# Fitting a nanobody to a single-stranded DNA-binding protein

A loop methionine lay at the heart of this site, surrounded by hydrophobic side chains from the binder. It belonged to the target, a single-stranded DNA-binding protein from an unclassified Demequina, and the sequence used may cover just one domain.

Target sequence: MGRIGPGEETESHMAYIATGRVATEPELASADDGVEICTFRLAATRLDRCGNPQTEWFMVRLHGDDAAVARDTIAKGADVVATGTLRPVPGESRMLIDGASVALSG

The binder was a nanobody of 118 residues, with three variable loops, CDR1 to CDR3, on a supporting framework.

Starting sequence: QVQLVESGGGLVQAGGSLRLSCVVSGSTFNSNFKGWYRQAPGKQRELVAAIIGGDTKYYVDSVKGRFTISKDNAKKTVYLQMNSLKPEDTADYFCNLGVDPDTGEEVWGQGTQVTVSS

All structures and binding effects described here came from computation, not experiment. Numbering runs sequentially along each chain and follows no antibody scheme.

In the starting model, binder F33, L47, I52 and Y58 gathered around that methionine, target M95. CDR1 also reached a polar stretch at target D48, Q54 and E56, while binder Y37 and E106 hydrogen-bonded to target S93. At each step, a script made one edit to the template, meaning the best binder so far.

## CDR1 and CDR2 along the target's strands

Step 1, N32H, put histidine in place of a CDR1 asparagine that rested against target E56. Predicted binding worsened sharply. The variant had no reliable placement on the target, so there were no new contacts to explain the loss.

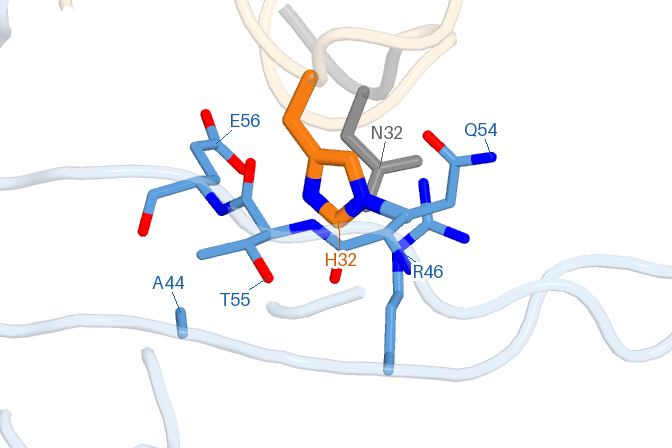
N32H near target R46, Q54 and E56, with the old side chain in gray, the new one in orange and target residues in blue. Dashes in these pictures mark polar contacts in a single prediction; the description keeps to bonds found in a majority of the models.

Step 2, G53N, added a side chain to a CDR2 glycine whose backbone hydrogen-bonded to target R46 and E56. The edit was predicted to be strongly affinity-reducing, and no convincing complex emerged. That close backbone approach may depend on glycine's small size or flexibility.

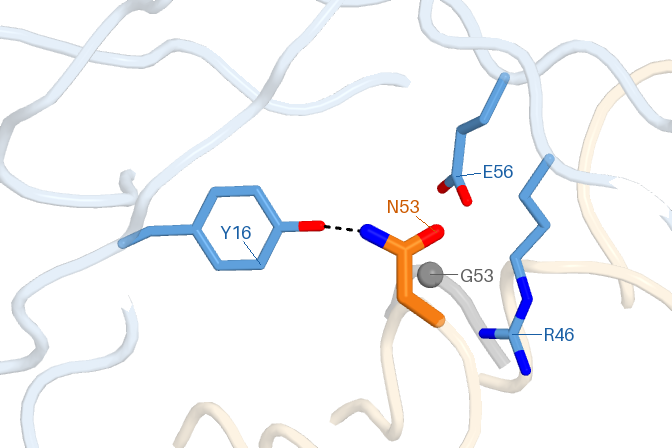
G53N beside target Y16, R46 and E56.

Step 3, T56G, removed a CDR2 side chain that lay against target M14 and Y16. Once it was made, the modelled interaction was badly undermined, leaving the binder's position uncertain. Glycine probably gave up useful packing and loosened the loop.

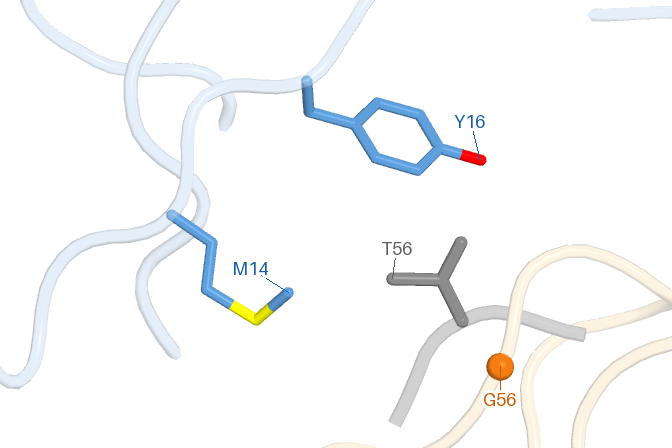
T56G next to target M14 and Y16.

Step 4, N32T, swapped the asparagine touching target E56 for threonine. The variant was predicted to bind about as well as the template. Threonine touched target Q54 and hydrogen-bonded to E56, suggesting that one small polar residue could stand in for another. The edit was not kept.

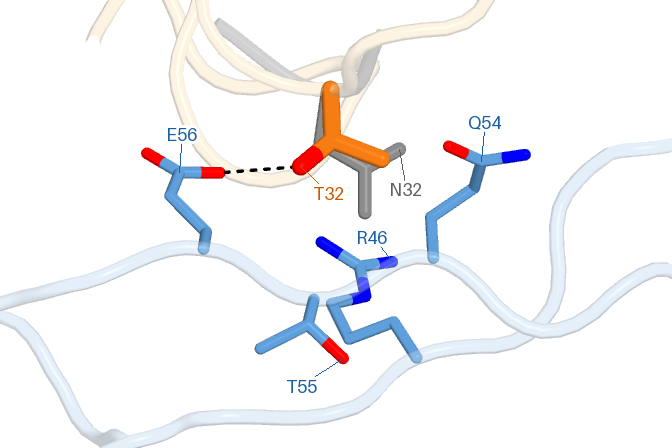
N32T among target R46, Q54, T55 and E56.

Step 5, I52T, changed a CDR2 isoleucine nestled among target Y16, F58, L86 and M95. With the template as the baseline, it greatly lowered computed affinity. No dependable bound structure resulted. Threonine branches like isoleucine but carries a hydroxyl, which is likely costly to bury in such a hydrophobic patch.

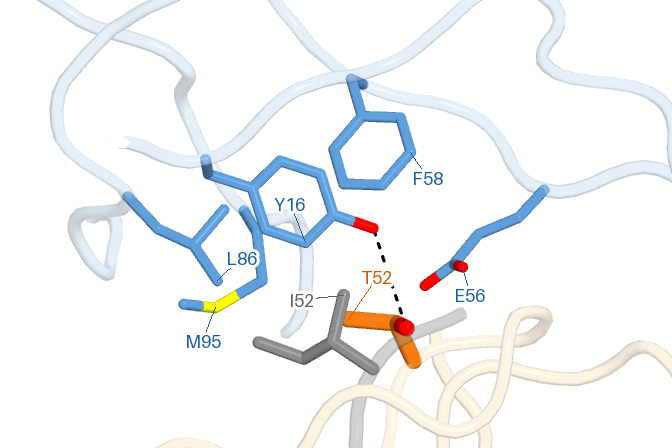
I52T facing target Y16, F58, L86 and M95.

Step 6, N32K, replaced the asparagine beside target E56 with lysine. Binding was predicted to worsen greatly, and the model could not place the binder with confidence. A positive charge near a glutamate looks attractive, but the long, flexible chain may not have fitted.

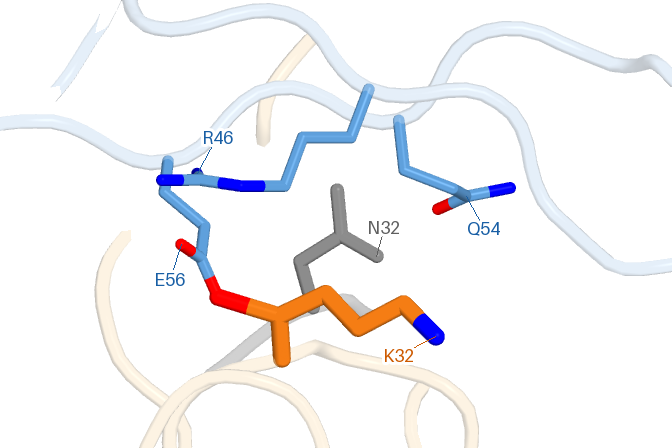
N32K near target R46, Q54 and E56.

Step 7, Y58A, trimmed a CDR2 tyrosine that covered target M14, P88 and M95. The prediction marked it as heavily affinity-reducing, with no trustworthy binding arrangement. Alanine's methyl group presumably could not span the surface that the ring had covered.

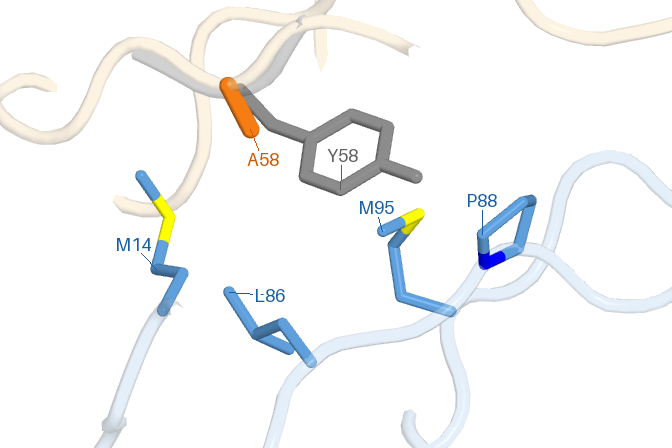
Y58A laid onto the template's pose, with target M14, L86, P88 and M95.

Step 8, I52M, substituted methionine for the isoleucine contacting target Y16, F58, L86 and M95. With that change, the computed interaction was severely weakened and its geometry uncertain. Methionine is hydrophobic too, so its longer, unbranched shape was the likelier problem.

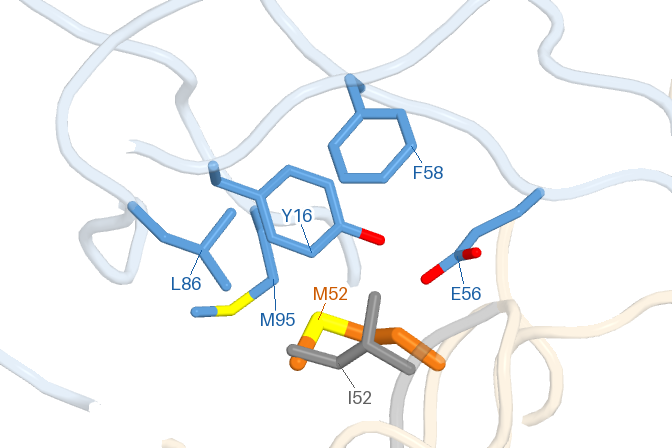
I52M among target Y16, F58, L86 and M95.

## The target's serine loop and hydrophobic patch

Step 9, E106Y, put tyrosine in place of the CDR3 glutamate that hydrogen-bonded to target S93. The variant was expected to bind far worse, and it found no clear position on the target. A bulky ring probably could not reproduce the carboxylate's bond to the serine.

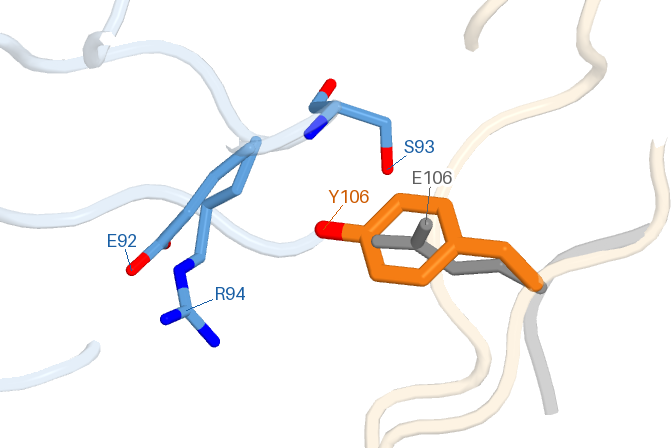
E106Y laid onto the template's pose, beside target E92, S93 and R94.

Step 10, I52V, took one carbon off the isoleucine lying against target Y16, F58, L86 and M95. Relative to the template, it raised predicted affinity, and the variant became the new template.

Valine kept target Y16, F58 and L86 but let go of M95, while binder Y58 gained contact with target L86. Taken with the threonine and methionine results, this suggests a preference for a compact, branched, wholly nonpolar side chain. The smaller residue may have let CDR2 settle more comfortably.

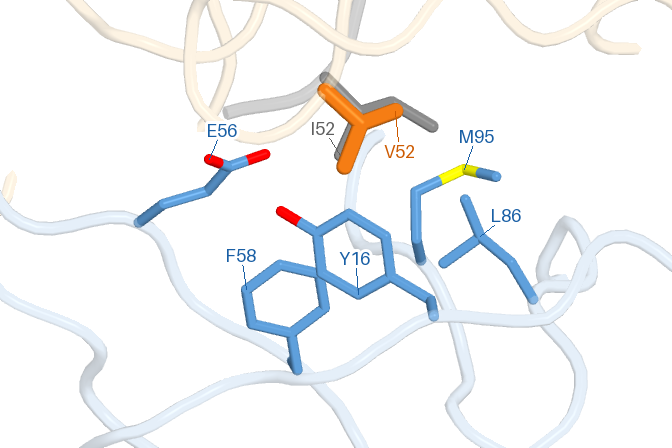
I52V facing target Y16, F58, L86 and M95.

Step 11, Y58I, replaced the tyrosine that now touched target M14, L86, P88 and M95. Modelled binding fell steeply, and no reliable complex formed. Hydrophobic character alone was apparently insufficient without the reach and flat face of the ring.

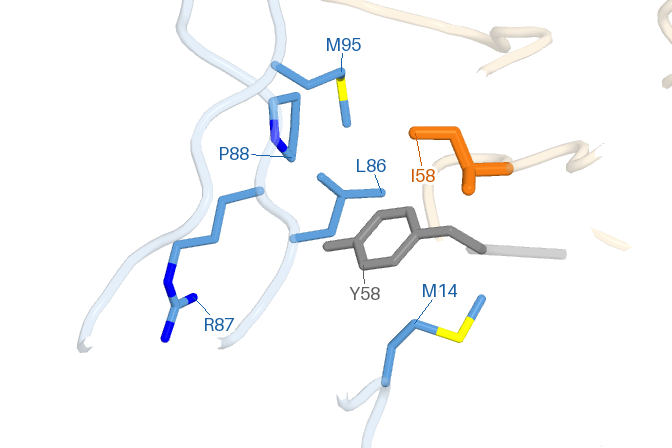
Y58I near target M14, L86, P88 and M95.

## CDR3 around target S93

Step 12, V99P, introduced proline at a CDR3 valine that only grazed target W57 and S93. The edit was computed to be roughly affinity-neutral and was not carried forward. Proline just brushed target S93, so this position probably contributed little either way in this template.

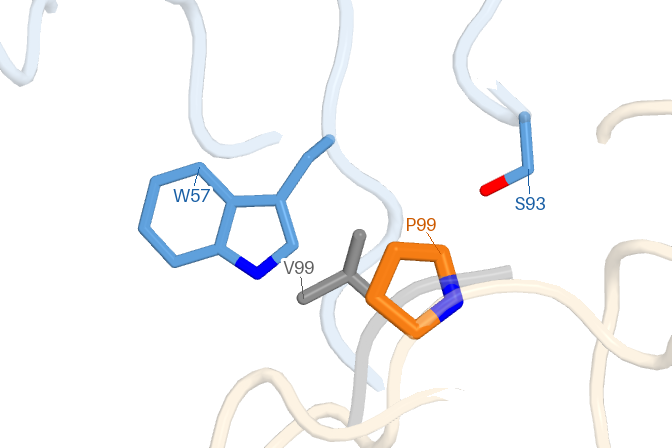
V99P near target W57 and S93.

Step 13, G98R, placed arginine at a CDR3 glycine that scarcely reached target S93. Once arginine was in, the predicted interaction was deeply undermined, with no credible bound model. A glycine that touches little can still matter, perhaps because there is no room for a large side chain or because the loop needs its flexibility.

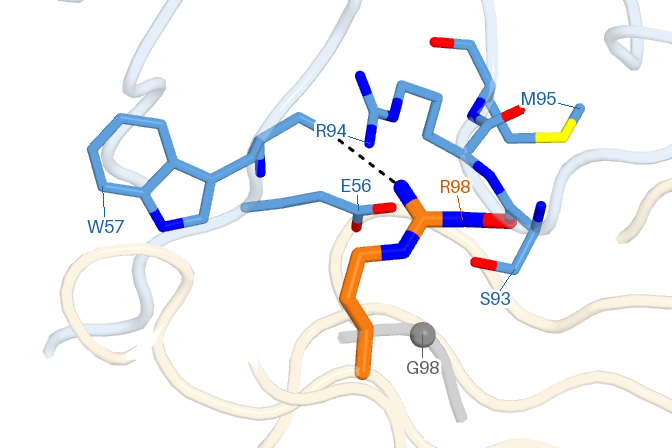
G98R among target E56, W57, S93, R94 and M95.

Step 14, N96I, exchanged a CDR3 asparagine, also in faint contact with target S93, for isoleucine. The variant was predicted to bind worse and was dropped. Isoleucine packed against target S93, while binder Y37 lost its own packing there and gained a hydrogen bond to the backbone of target E92. Binder Y58 also lost target M14. The new contact may have come at the price of shifting better ones.

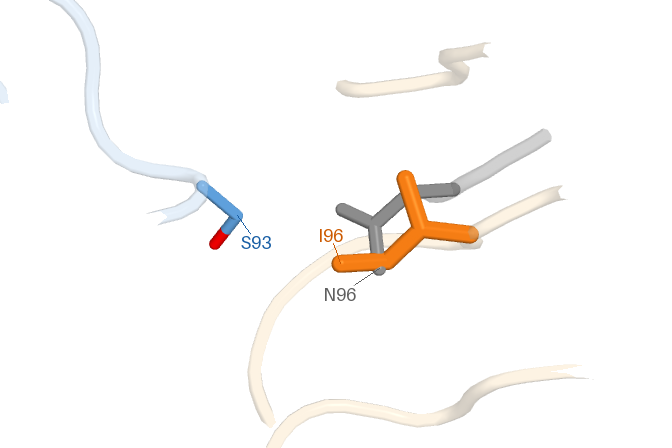
N96I beside target S93.

Step 15, E106N, turned the glutamate bonded to target S93 into asparagine. Against the template, it lowered expected affinity by a wide margin and left the binder's placement unresolved. Both asparagine and tyrosine can form hydrogen bonds, so their shared failure suggests that glutamate's particular reach or charge mattered.

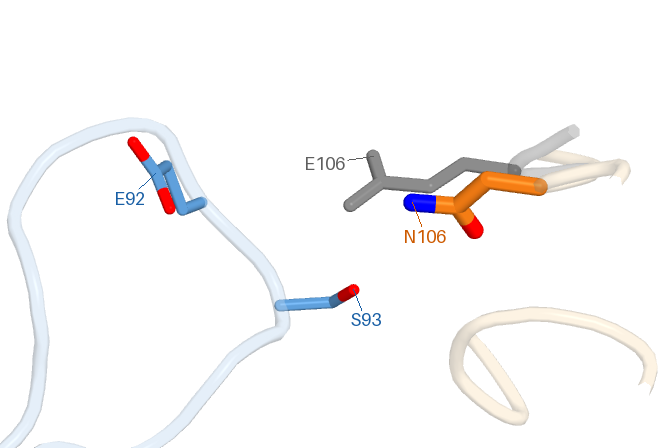
E106N laid onto the template's pose, next to target E92 and S93.

## CDR1 at the polar stretch

Step 16 applied N32H to the template carrying binder V52, where the asparagine still rested on target E56. Predicted binding improved, and the edit joined I52V in the template.

Histidine packed against target R46, Q54 and E56 and hydrogen-bonded to the R46 backbone. Binder N30 also gained a hydrogen bond to target R49. A polar ring plausibly suited this stretch by offering both surface and hydrogen bonding. Yet the same edit had fared very badly in step 1, and the only sequence difference was I52V. Valine may have let the binder sit in a way that accommodated histidine, although the contacts do not establish how.

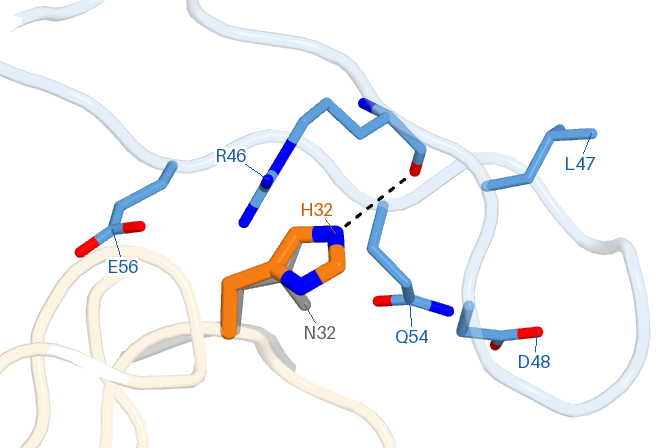
N32H among target R46, L47, D48, Q54 and E56.

## CDR3 near target W57 and CDR2 near target P88

Step 17, P101D, put aspartate in place of a CDR3 proline that lay on target T55 and W57. The edit was predicted to be affinity-enhancing and was added to the template.

Aspartate kept contact with target W57 and both packed against and formed salt bridges with target R41 and R94. Elsewhere, binder V99 met target R94, binder D102 met target W57, and binder H32 hydrogen-bonded to the backbone of target Q54. Pairing a negative charge with the arginines was the likely source of the gain, perhaps helped by freeing the backbone from proline's constraint.

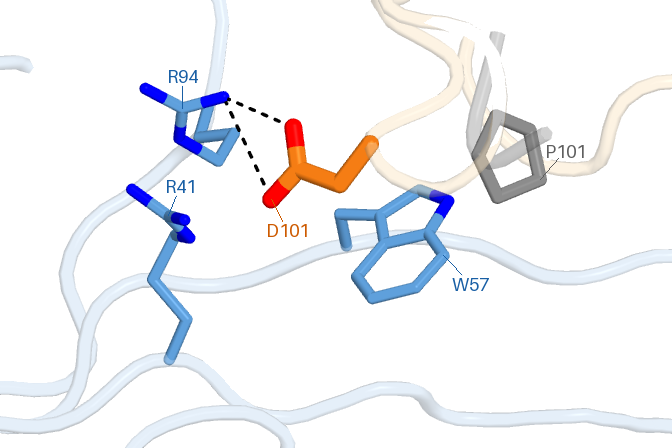
P101D with target R41, W57 and R94, the old binder laid onto the new pose.

Step 18, Y58S, substituted serine for the CDR2 tyrosine, which by then rested on target L86, P88 and M95. After this edit, the modelled interaction was much weaker and had no well-defined geometry. Serine retains a hydroxyl but, like alanine and isoleucine, lacks the ring, which again seemed to be the important part.

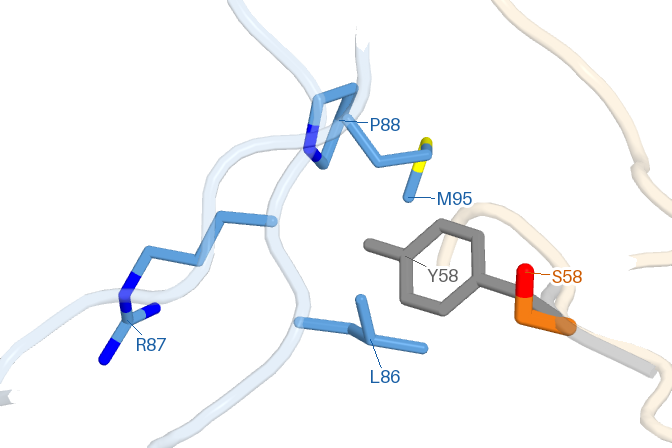
Y58S laid onto the template's pose, with target L86, R87, P88 and M95.

Step 19, D101F, placed phenylalanine at the aspartate that touched target W57 and bridged target R41 and R94. The variant was computed to bind worse, so aspartate stayed. The ring packed against target A43, T55 and W57, and binder V52 picked up target M95. However, the salt bridges disappeared, binder V99 lost target R94, and binder D102 lost target W57. Nonpolar packing apparently could not replace the charge pairing.

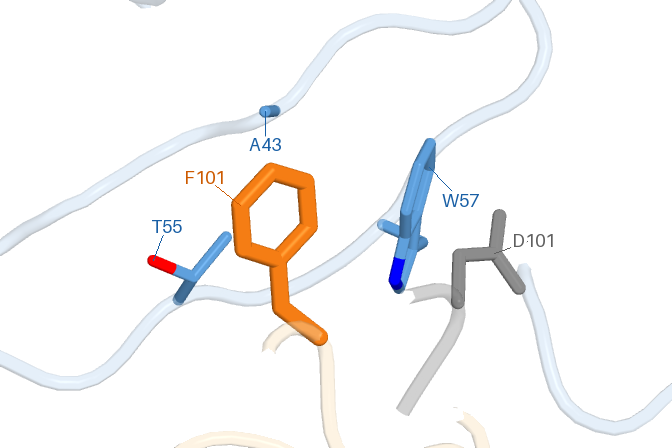
D101F with target A43, T55 and W57, the old binder laid onto the new pose.

## The whole interface

The best design was N32H/I52V/P101D. It was predicted to bind far better than the starting nanobody, and its interface was modelled with confidence.

Final sequence: QVQLVESGGGLVQAGGSLRLSCVVSGSTFNSHFKGWYRQAPGKQRELVAAIVGGDTKYYVDSVKGRFTISKDNAKKTVYLQMNSLKPEDTADYFCNLGVDDDTGEEVWGQGTQVTVSS

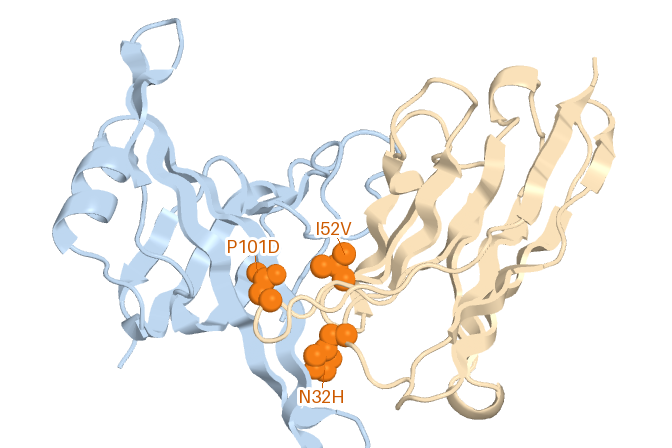
The final complex, with the target in pale blue, the binder in pale orange and the side chains changed by N32H/I52V/P101D as orange spheres.

The predictions favor a closely fitted CDR2 on the target's hydrophobic patch. Binder position 52 did best as a compact valine against target Y16, F58 and L86, and position 58 as a tyrosine across target L86, P88 and M95. Binder G53 and T56 also look worth preserving, for backbone hydrogen bonding and packing respectively. Binder N30, F33, Y37 and L47 made contacts too, but were never varied.

Around that core, the predictions favor matched polar chemistry: aspartate at binder position 101 for target R41 and R94, glutamate at 106 for target S93, and histidine at 32 for target R46, Q54 and E56. The histidine helped only alongside binder V52, so an edit rejected in one template can deserve another try in the next.

On the binder, the models argue against removing the ring at 58, using a polar or longer residue at 52, or giving up the acids at 101 and 106. They also disfavor lysine at 32, asparagine at 53, glycine at 56, isoleucine at 96 and arginine at 98.